# Recognition of a bacterial Pleckstrin homology domain-containing protein by an antibody Fv

Target sequence: MPVLELTDEALTIRLTLWEKLASFQGNVRIPLRHVRGATDDDGFRGTALGLRAPGTGVPGVISAGTYHKGGDRQFVFMTRGRQPLVIELQDEKWARVILGVPDARAMATRINALAMVPA

Starting Fv: VH: QVQLVQSGAEVKKPGSSVKVSCKASGGSFSNALISWVRQAPGQGLEYLGWINVEDDETKYNEKFKGRVTITADKSTSTAYMELSSLRSEDTAVYYCARLNFDEPDYEPEIEYWGQGTMVTVSS VL: DVVMTQSPLSLPVTLGQPASISCRSSQSLLDEYEVIFLYWFQQRPGQSPRRLIYKVSNRASGVPDRFSGSGSGTDFTLKISRVEAEDVGVYYCMQGYDDIPTFGQGTKLEIK

Backbone model:
Amino acid sequence: MPVLELTDEALTIRLTLWEKLASFQGNVRIPLRHVRGATDDDGFRGTALGLRAPGTGVPGVISAGTYHKGGDRQFVFMTRGRQPLVIELQDEKWARVILGVPDARAMATRINALAMVPA
Amino acid sequence: QVQLVQSGAEVKKPGSSVKVSCKASGGSFSNALISWVRQAPGQGLEYLGWINVEDDETKYNEKFKGRVTITADKSTSTAYMELSSLRSEDTAVYYCARLNFDEPDYEPEIEYWGQGTMVTVSS
Amino acid sequence: DVVMTQSPLSLPVTLGQPASISCRSSQSLLDEYEVIFLYWFQQRPGQSPRRLIYKVSNRASGVPDRFSGSGSGTDFTLKISRVEAEDVGVYYCMQGYDDIPTFGQGTKLEIK
């Protein structure tokens, strides 16, 4: 399972070797100033991801890699039994990250607390 | 065209250390995973470890843990593998191999290999 | 440690004939996601290895379609439908399930 590490400066998604091979990506590091916000999405469906570039996909089991939807690139690593966490980005090669995590609401709250300036 | 050029052959005494270099040209070095694999004469392949160049994350084969150090220098596009406390059974050809994550929309150019570096450990 | 065992270790083949190489893992390579990270490499004489097959059955870019991979669980096979002179070399299976891959012992393919 990808590990999400969060500091006061950056959000890092650490991948094991096989996760790197499955998604054709190294670890993903995003400065917090490039994070627009995060949400949980308990209504998530795999078909909402768009078209997959080279990566790994087994319906109902795993979606890993780069997906194209509505002109946006999305980094996706979703696996069975995990909650979808959606992280919206700016100034990155990805418009957003969709990551399967144990508690998406809790993680979205932590990300937003560190990345977003109170309105 | 991606190329990996390794340093030249070395003859070492038991108990010493060796540091093999692997210089990359072509493609982005910063988004590379560099692996080190060795092959004793007449034997098969054995994985030593790897480095993710972007963040210096390393993983080592436990057989070599404590003796292997893998590093990377982005400014020279060069990865290094250092093996310490050399033994005669460490005599082998040492290869570096590269996996790039430069282009999210394309299958990465996977596993370009260096030419190999012969390390001979003898008294 | 996952041990990869190849059979045969030496494989003399007549040009134009098929060849088959077996690889067995000491434990199942099927992860919780039902994906199998089993790879095949080719090493021609005097050359560095190159990847032939990733994830059991997918050919790497530039690999001829006479090479095919199959298998599941602990038993995997590399097949060459019609051996050509350029196919001489040593073939290795490798598991990529762990953070540190392990290779089989190699199978030396020769033209007899």

The site on this Pleckstrin homology domain-containing protein comprised a helix bearing Leu17, Trp18, Lys20, Leu21 and Ala22, the following loop from Phe24 to Asn27, and neighboring strands and loops. The antibody's VH domain faced Lys20 and the Phe24 loop, while VL lay against Trp18 and its surroundings.

Antibody residues are labeled VH or VL and numbered sequentially along each chain; unlabeled residues belong to the target. All structures and effects on binding were computed, and none was measured. Each variant was compared with the parent sequence, meaning the best design up to that point.

## 1. Substitutions in CDR-H3 and CDR-L1

Upon introduction of VH p.Tyr106Gly, VH p.Ile110Glu, VL p.Asp31Phe and VL p.Glu34Gly, the complex was predicted to form far less readily. In the parent sequence, VL Glu34 formed a salt bridge with Arg80, VH Tyr106 grazed Pro54, VL Asp31 grazed Trp18, and VH Ile110 made no consistent contact. The variant could not be placed reliably on the target. The missing charge or added flexibility from glycine may have contributed, but the effects could not be separated. The parent sequence was kept.

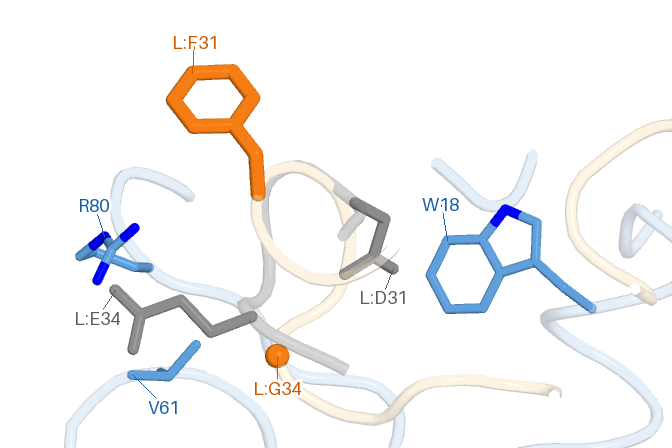
VL p.Glu34Gly and VL p.Asp31Phe are overlaid on the parent pose near Trp18, Val61 and Arg80, with old side chains gray, new ones orange and target residues blue. Dashes in these pictures mark polar contacts in a single prediction; some don't hold up in repeat predictions, and the text doesn't count them.

## 2. Substitutions in CDR-H3

When VH p.Phe101Gln and VH p.Tyr106Trp were applied, contact with the target was expected to weaken greatly. VH Phe101 had rested against Lys20, Phe24, Gln25 and Gly26, whereas VH Tyr106 was peripheral. No dependable binding mode emerged, and the pair was discarded. A flexible, polar glutamine probably replaced the phenyl ring poorly, although the bulkier tryptophan may also have disturbed the loop.

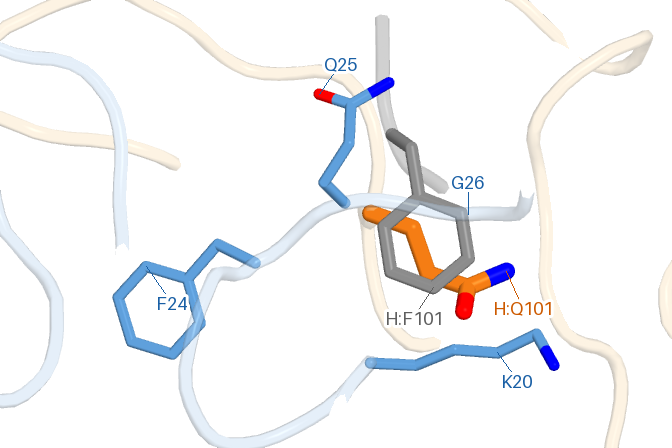
VH p.Phe101Gln is shown with Lys20, Phe24, Gln25 and Gly26.

## 3. Substitutions in CDR-H3 and CDR-L3

When VH p.Pro104His and VL p.Tyr97Trp were modeled, the stability of the complex was essentially unaffected. The histidine gave up the proline's packing against Thr66, Arg73 and Lys93, while the tryptophan settled against Trp18, which the tyrosine had only brushed. Elsewhere, VH Tyr106 reached Phe24, and VH Asp55 lost its salt bridge with Arg14. Gains and losses may have canceled, and the parent sequence was retained.

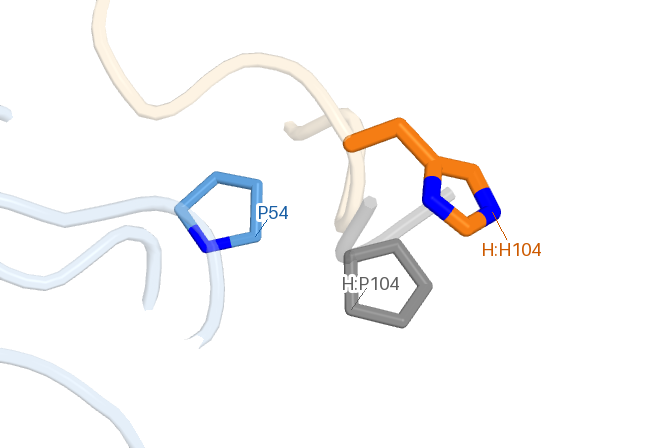
VH p.Pro104His is shown near Pro54, with the parent overlaid on the variant's pose.

## 4. Substitutions in CDR-H2 and CDR-H3

The binder bearing VH p.Asn52Asp and VH p.Glu103Asp was predicted to adhere better than the parent sequence. VH Asn52 had scarcely reached Lys20 and Asn27. The aspartate packed against both, formed a salt bridge with Lys20, and hydrogen-bonded to the backbone and side chain of Asn27. Neither residue at VH 103 held a steady contact, so a carboxylate beside the lysine was the likelier explanation, though it was not tested alone. Both substitutions were carried forward.

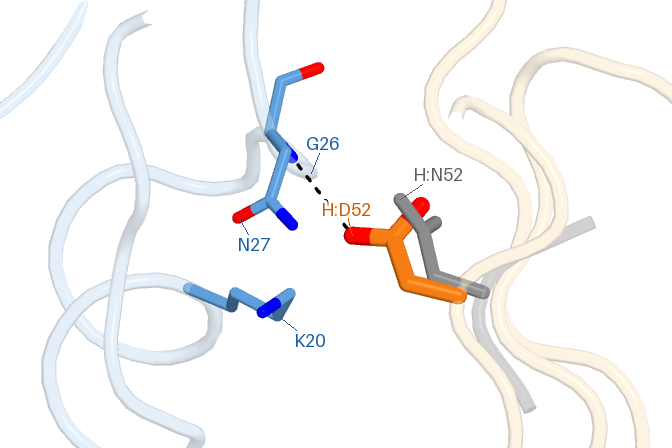
VH p.Asn52Asp is shown with Lys20, Gly26 and Asn27.

## 5. Substitutions in CDR-H2, CDR-H3, CDR-L1 and CDR-L3

With VH p.Glu57His, VH p.Phe101Val, VL p.Tyr33Phe and VL p.Asp98Arg, predicted affinity fell sharply. VH Glu57 had paired with Arg14 and Lys20, and VH Phe101 had covered Phe24 through Gly26. VL Tyr33 had lain against Trp18, Val61, Ile62 and Thr79, while VL Asp98 skimmed Leu17. The variant had no well-defined pose and was dropped. Removing the glutamate's charge and shrinking the phenylalanine were plausible causes, but neither was isolated.

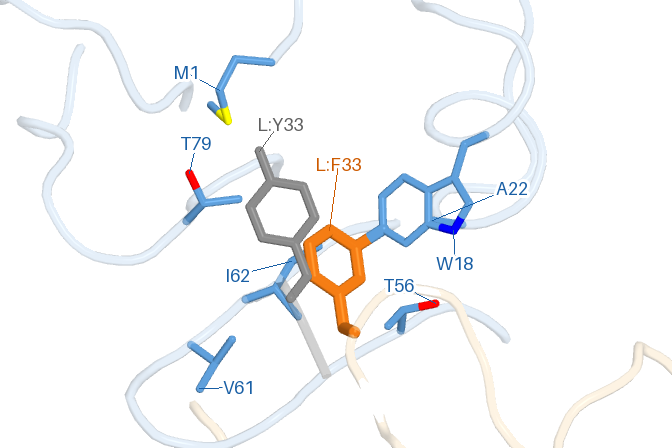
VL p.Tyr33Phe is shown with surrounding residues including Trp18, Val61, Ile62 and Thr79.

## 6. Substitutions in CDR-H3 and CDR-L1

Upon introduction of VH p.Pro108Thr and VL p.Val35Glu, the complex was predicted to form much less readily. VH Pro108 had contacted Phe24, and VL Val35 had contacted Trp18 and Thr56. Both substitutions put polar groups where nonpolar side chains had met aromatic rings, and burying a glutamate there would presumably be costly. The variant's orientation remained uncertain, and the parent sequence stood.

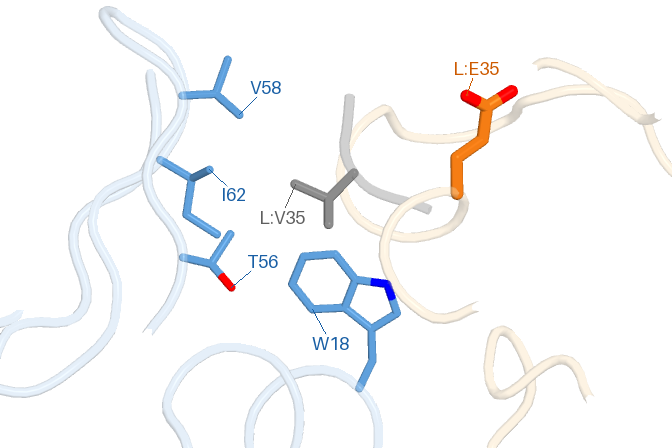
VL p.Val35Glu is overlaid on the parent pose beside Trp18, Thr56, Val58 and Ile62.

## 7. Substitutions in CDR-L1

When VL p.Glu34Gly and VL p.Phe37Ala were applied, contact with the target was expected to weaken. VL Phe37 had spanned Trp18, Leu21 and Ala22, whereas alanine only grazed Trp18. VL Glu34 was marginal in this parent sequence, and glycine made no lasting contact. The backbone hydrogen bond from nearby VL Glu32 to Arg80 also disappeared. Reduced coverage of the helix probably mattered, perhaps along with a looser loop. Neither substitution was kept.

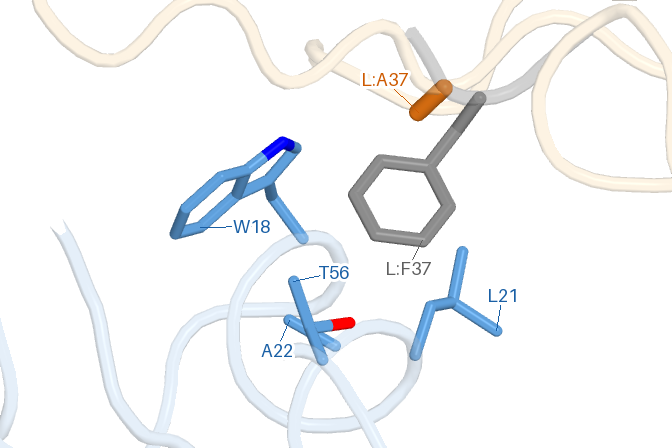
VL p.Phe37Ala is shown with Trp18, Leu21, Ala22 and Thr56.

## 8. Substitutions in CDR-L1

When VL p.Tyr33Ile and VL p.Tyr39His were modeled, the complex was destabilized. Isoleucine touched Trp18, Val61 and Ile62 only lightly and no longer reached Thr79, while histidine lost the contact of VL Tyr39 with Leu21. VH Glu54 gained a salt bridge with Lys20, but VH Asp52 lost its packing there. The smaller side chains apparently covered this largely hydrophobic surface less well than the tyrosines, and the parent sequence was retained.

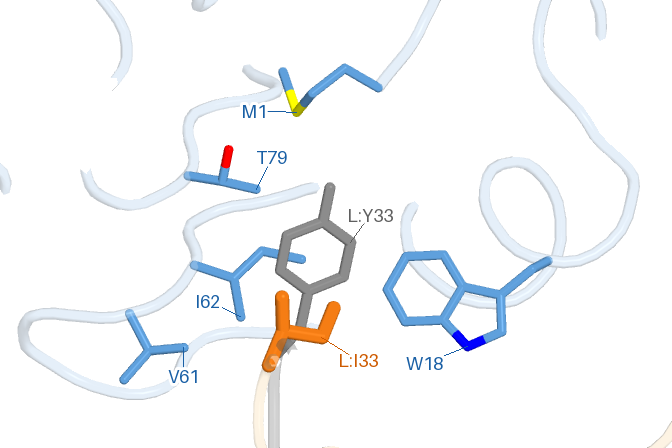
VL p.Tyr33Ile is shown with Met1, Trp18, Val61, Ile62 and Thr79.

## 9. Substitutions in CDR-H1, CDR-H3 and CDR-L3

The binder bearing VH p.Asn31Ile, VH p.Phe101Arg, VH p.Asp105Met and VL p.Asp99Leu was predicted to adhere far worse than the parent sequence. VH Asn31 and VL Asp99 had made only glancing contacts, but VH Asp105 had formed a salt bridge with Arg73 and a hydrogen bond with His68. Methionine lacked that carboxylate, and arginine at VH 101 replaced an aromatic ring with a positive charge near Lys20. Either might explain why no reliable pose was found. The variant was set aside.

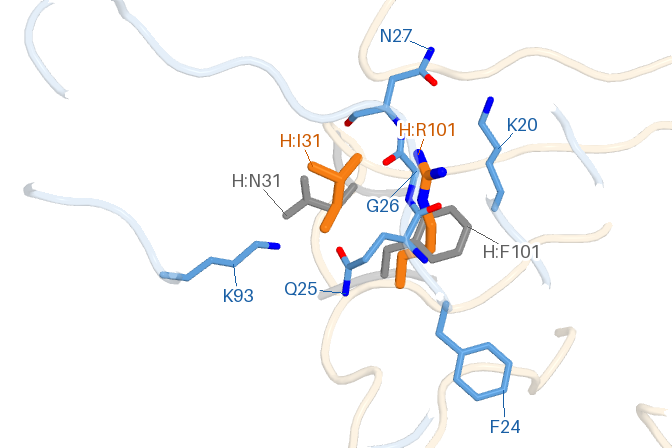
VH p.Phe101Arg and VH p.Asn31Ile are overlaid on the parent pose with Lys20, Phe24 through Asn27, and Lys93.

## 10. Substitutions in CDR-H3 and CDR-L1

With VH p.Pro108Ser and VL p.Tyr33Asp, computed affinity fell steeply. Serine removed the rigid ring that had met Phe24, and aspartate put a short, charged side chain where tyrosine had covered Trp18, Val61 and Ile62. Nonpolar packing probably suffered in both domains, although the model gave no trustworthy arrangement to inspect. The parent sequence was unchanged.

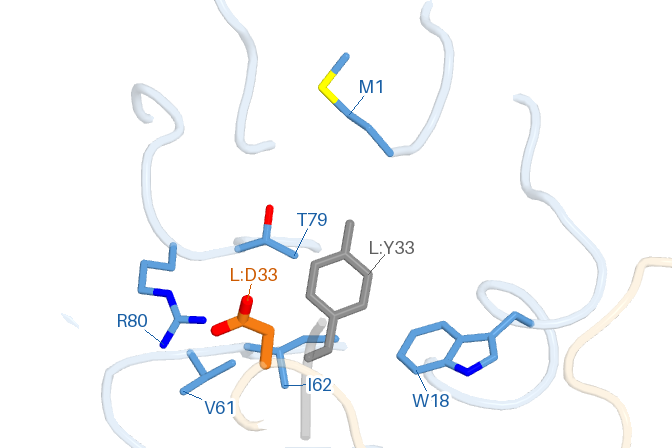
VL p.Tyr33Asp is overlaid on the parent pose near Trp18, Val61, Ile62, Thr79 and Arg80.

## 11. Substitutions in CDR-H2 and CDR-L1

Upon introduction of VH p.Glu54Ile and VL p.Glu34Asp, the complex was predicted to form more readily. VH Glu54 had leaned on Arg29, whereas isoleucine lay against Asn27. Shortening VL Glu34 removed its faint contacts with Val58, Val61 and Arg80 while preserving the charge. These modest changes did not clearly explain the gain. Both substitutions entered the parent sequence.

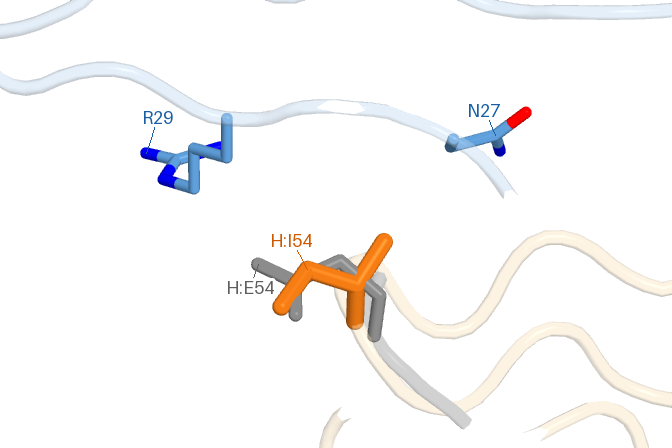
VH p.Glu54Ile is shown with Asn27 and Arg29.

## 12. Substitutions in CDR-H1, CDR-H2 and CDR-H3

When VH p.Ala32Ser, VH p.Asp52Leu, VH p.Ile54Glu and VH p.Pro104Asp were applied, contact with the target was expected to strengthen. Leucine at VH 52 gave up the bonds to Lys20 and Asn27 and packed against Leu17, which VH Leu33 now also contacted. VH Asp55 took up a salt bridge with Lys20, and the restored VH Glu54 hydrogen-bonded to Asn27.

VH Asp104 lost the proline's contacts with Thr66, Arg73, Lys93 and Trp94, and VH 32 remained without a steady partner. The gain may have come from covering Leu17 while neighbors assumed the polar interactions, but no single substitution could be credited. All four were carried forward.

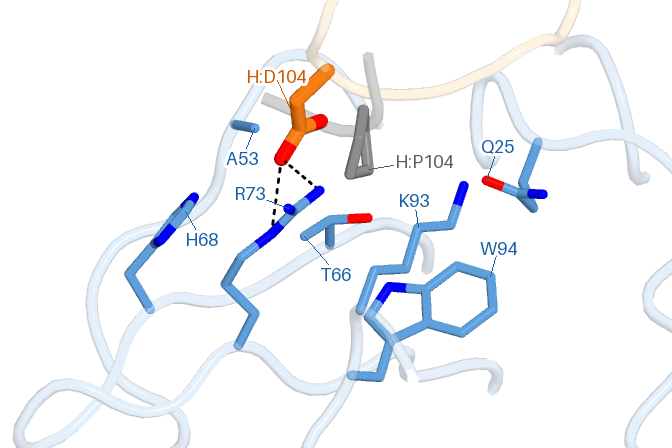
VH p.Pro104Asp is shown with surrounding residues including Thr66, His68, Arg73, Lys93 and Trp94.

## 13. Substitutions in CDR-H3 and CDR-L3

When VH p.Asp104Ser and VL p.Asp98Ser were modeled, the complex was destabilized. Direct contacts explained little: VH Asp104 had no regular partner, VL Asp98 merely brushed Trp18, and neither serine engaged the target. Elsewhere, contacts with His68 appeared, but VH Phe101 lost its backbone hydrogen bond with Gly26, VH Pro108 left Phe24, and VL Tyr97 left Leu17. One or both aspartates may therefore have helped indirectly, through loop shape or charge. The parent sequence was kept.

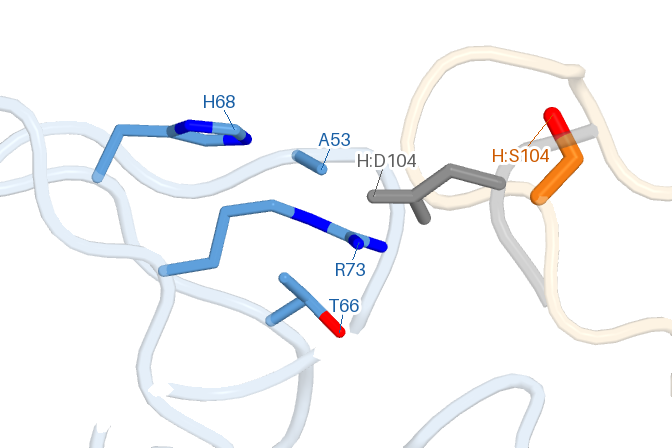
VH p.Asp104Ser is shown with Ala53, Thr66, His68 and Arg73.

## 14. Substitutions in CDR-H3 and CDR-L3

The binder bearing VH p.Pro108Leu and VL p.Tyr97Leu was predicted to hold the target far less well than the parent sequence. VH Pro108 had fitted against Phe24 and Pro54, and VL Tyr97 against Leu17 and Leu21. The variant could not be positioned with confidence and was discarded. Since leucine is itself nonpolar, the result suggested that ring shape or backbone restraint mattered beyond hydrophobicity.

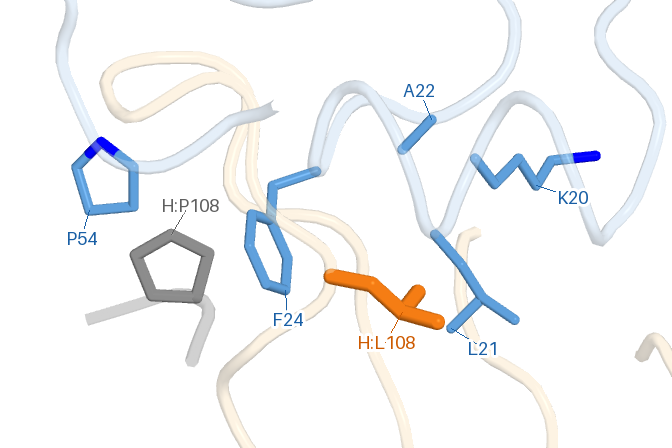
VH p.Pro108Leu is overlaid on the parent pose with Lys20, Leu21, Ala22, Phe24 and Pro54.

## 15. Substitutions in CDR-H2 and CDR-H3

With VH p.Leu52Asp and VH p.Asp102Asn, predicted affinity fell. The aspartate traded packing against Leu17 for a salt bridge with Lys20, and VH 102 exchanged a faint contact with Lys93 for a backbone hydrogen bond to Gln25. The pose shifted: VH Glu57 engaged Arg14, Lys20 and Asn27, while VH Asp55 lost its salt bridge and VH Phe101 left Leu21. Although aspartate had accompanied a gain when it replaced asparagine in variant 4, its ion pair apparently did not repay the loss of leucine's packing here. The parent sequence stood.

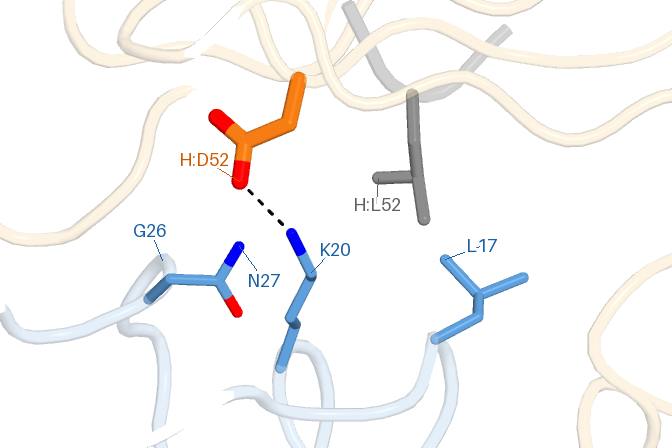
VH p.Leu52Asp is shown with Leu17, Lys20, Gly26 and Asn27.

## 16. Substitutions in CDR-H2

Upon introduction of VH p.Trp50Ile and VH p.Leu52Ser, the complex was predicted to form far less readily. Both new residues still contacted Leu17, and the serine added a hydrogen bond to Lys20. However, the pose moved, VH Leu33 slid from Leu17 to Lys20 and Leu21, and VH Phe101 lost its hold on Leu21 and Gly26. The larger side chains may have been needed to keep the helix in register. Neither substitution was adopted.

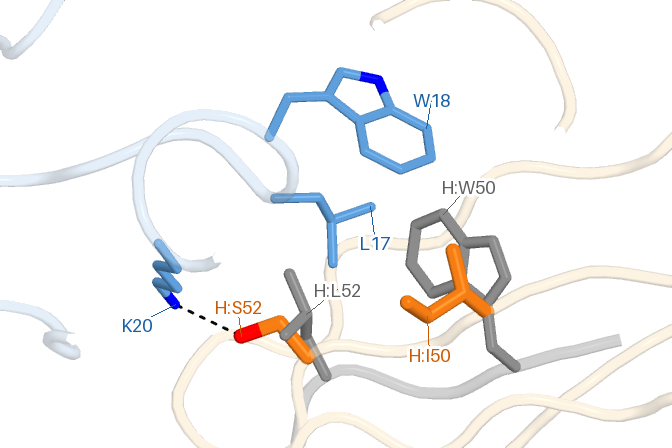
VH p.Leu52Ser and VH p.Trp50Ile are shown with Leu17, Trp18 and Lys20.

## The final design and the preferences of the site

Variant 12 was the best overall, with a confidently modeled interface and predicted binding far better than that of the starting Fv. Its net substitutions were VH p.Ala32Ser, VH p.Asn52Leu, VH p.Glu103Asp, VH p.Pro104Asp and VL p.Glu34Asp.

Final Fv: VH: QVQLVQSGAEVKKPGSSVKVSCKASGGSFSNSLISWVRQAPGQGLEYLGWILVEDDETKYNEKFKGRVTITADKSTSTAYMELSSLRSEDTAVYYCARLNFDDDDYEPEIEYWGQGTMVTVSS VL: DVVMTQSPLSLPVTLGQPASISCRSSQSLLDEYDVIFLYWFQQRPGQSPRRLIYKVSNRASGVPDRFSGSGSGTDFTLKISRVEAEDVGVYYCMQGYDDIPTFGQGTKLEIK

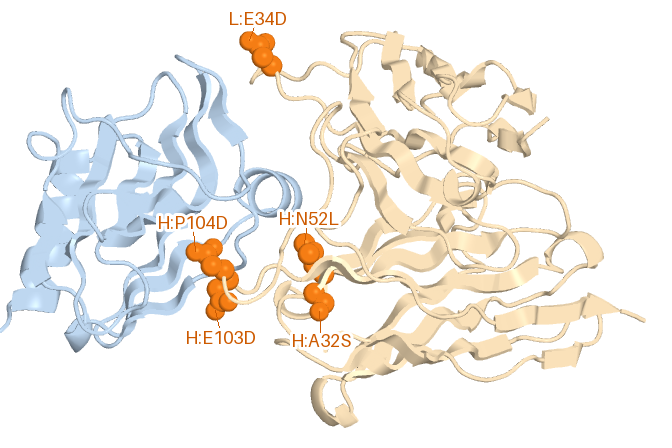
The final complex is shown with the target pale blue, the binder pale orange and side chains that differ from the start as orange spheres.

The predictions favored broad nonpolar coverage of the target helix. VH Leu33, VH Trp50, VH Leu52 and VL Tyr97 surrounded Leu17, while VL Tyr33, VL Val35 and VL Phe37 enclosed Trp18. Beside Phe24, they favored an aromatic ring at VH 101 and proline at VH 108. Every variant that replaced either fared far worse, although each also carried other substitutions.

Around this core, the favored design matched polar groups to specific partners: VH Asp55 with Lys20, VH Glu54 with Asn27, VH Asp103 with Lys93, VL Asp31 with Trp18, and VL Lys55 with Gly55 and Thr56. The predictions argued against shrinking the core aromatics, putting charge in place of the nonpolar residues around Trp18, or exchanging close packing against Leu17 for an extra polar bond.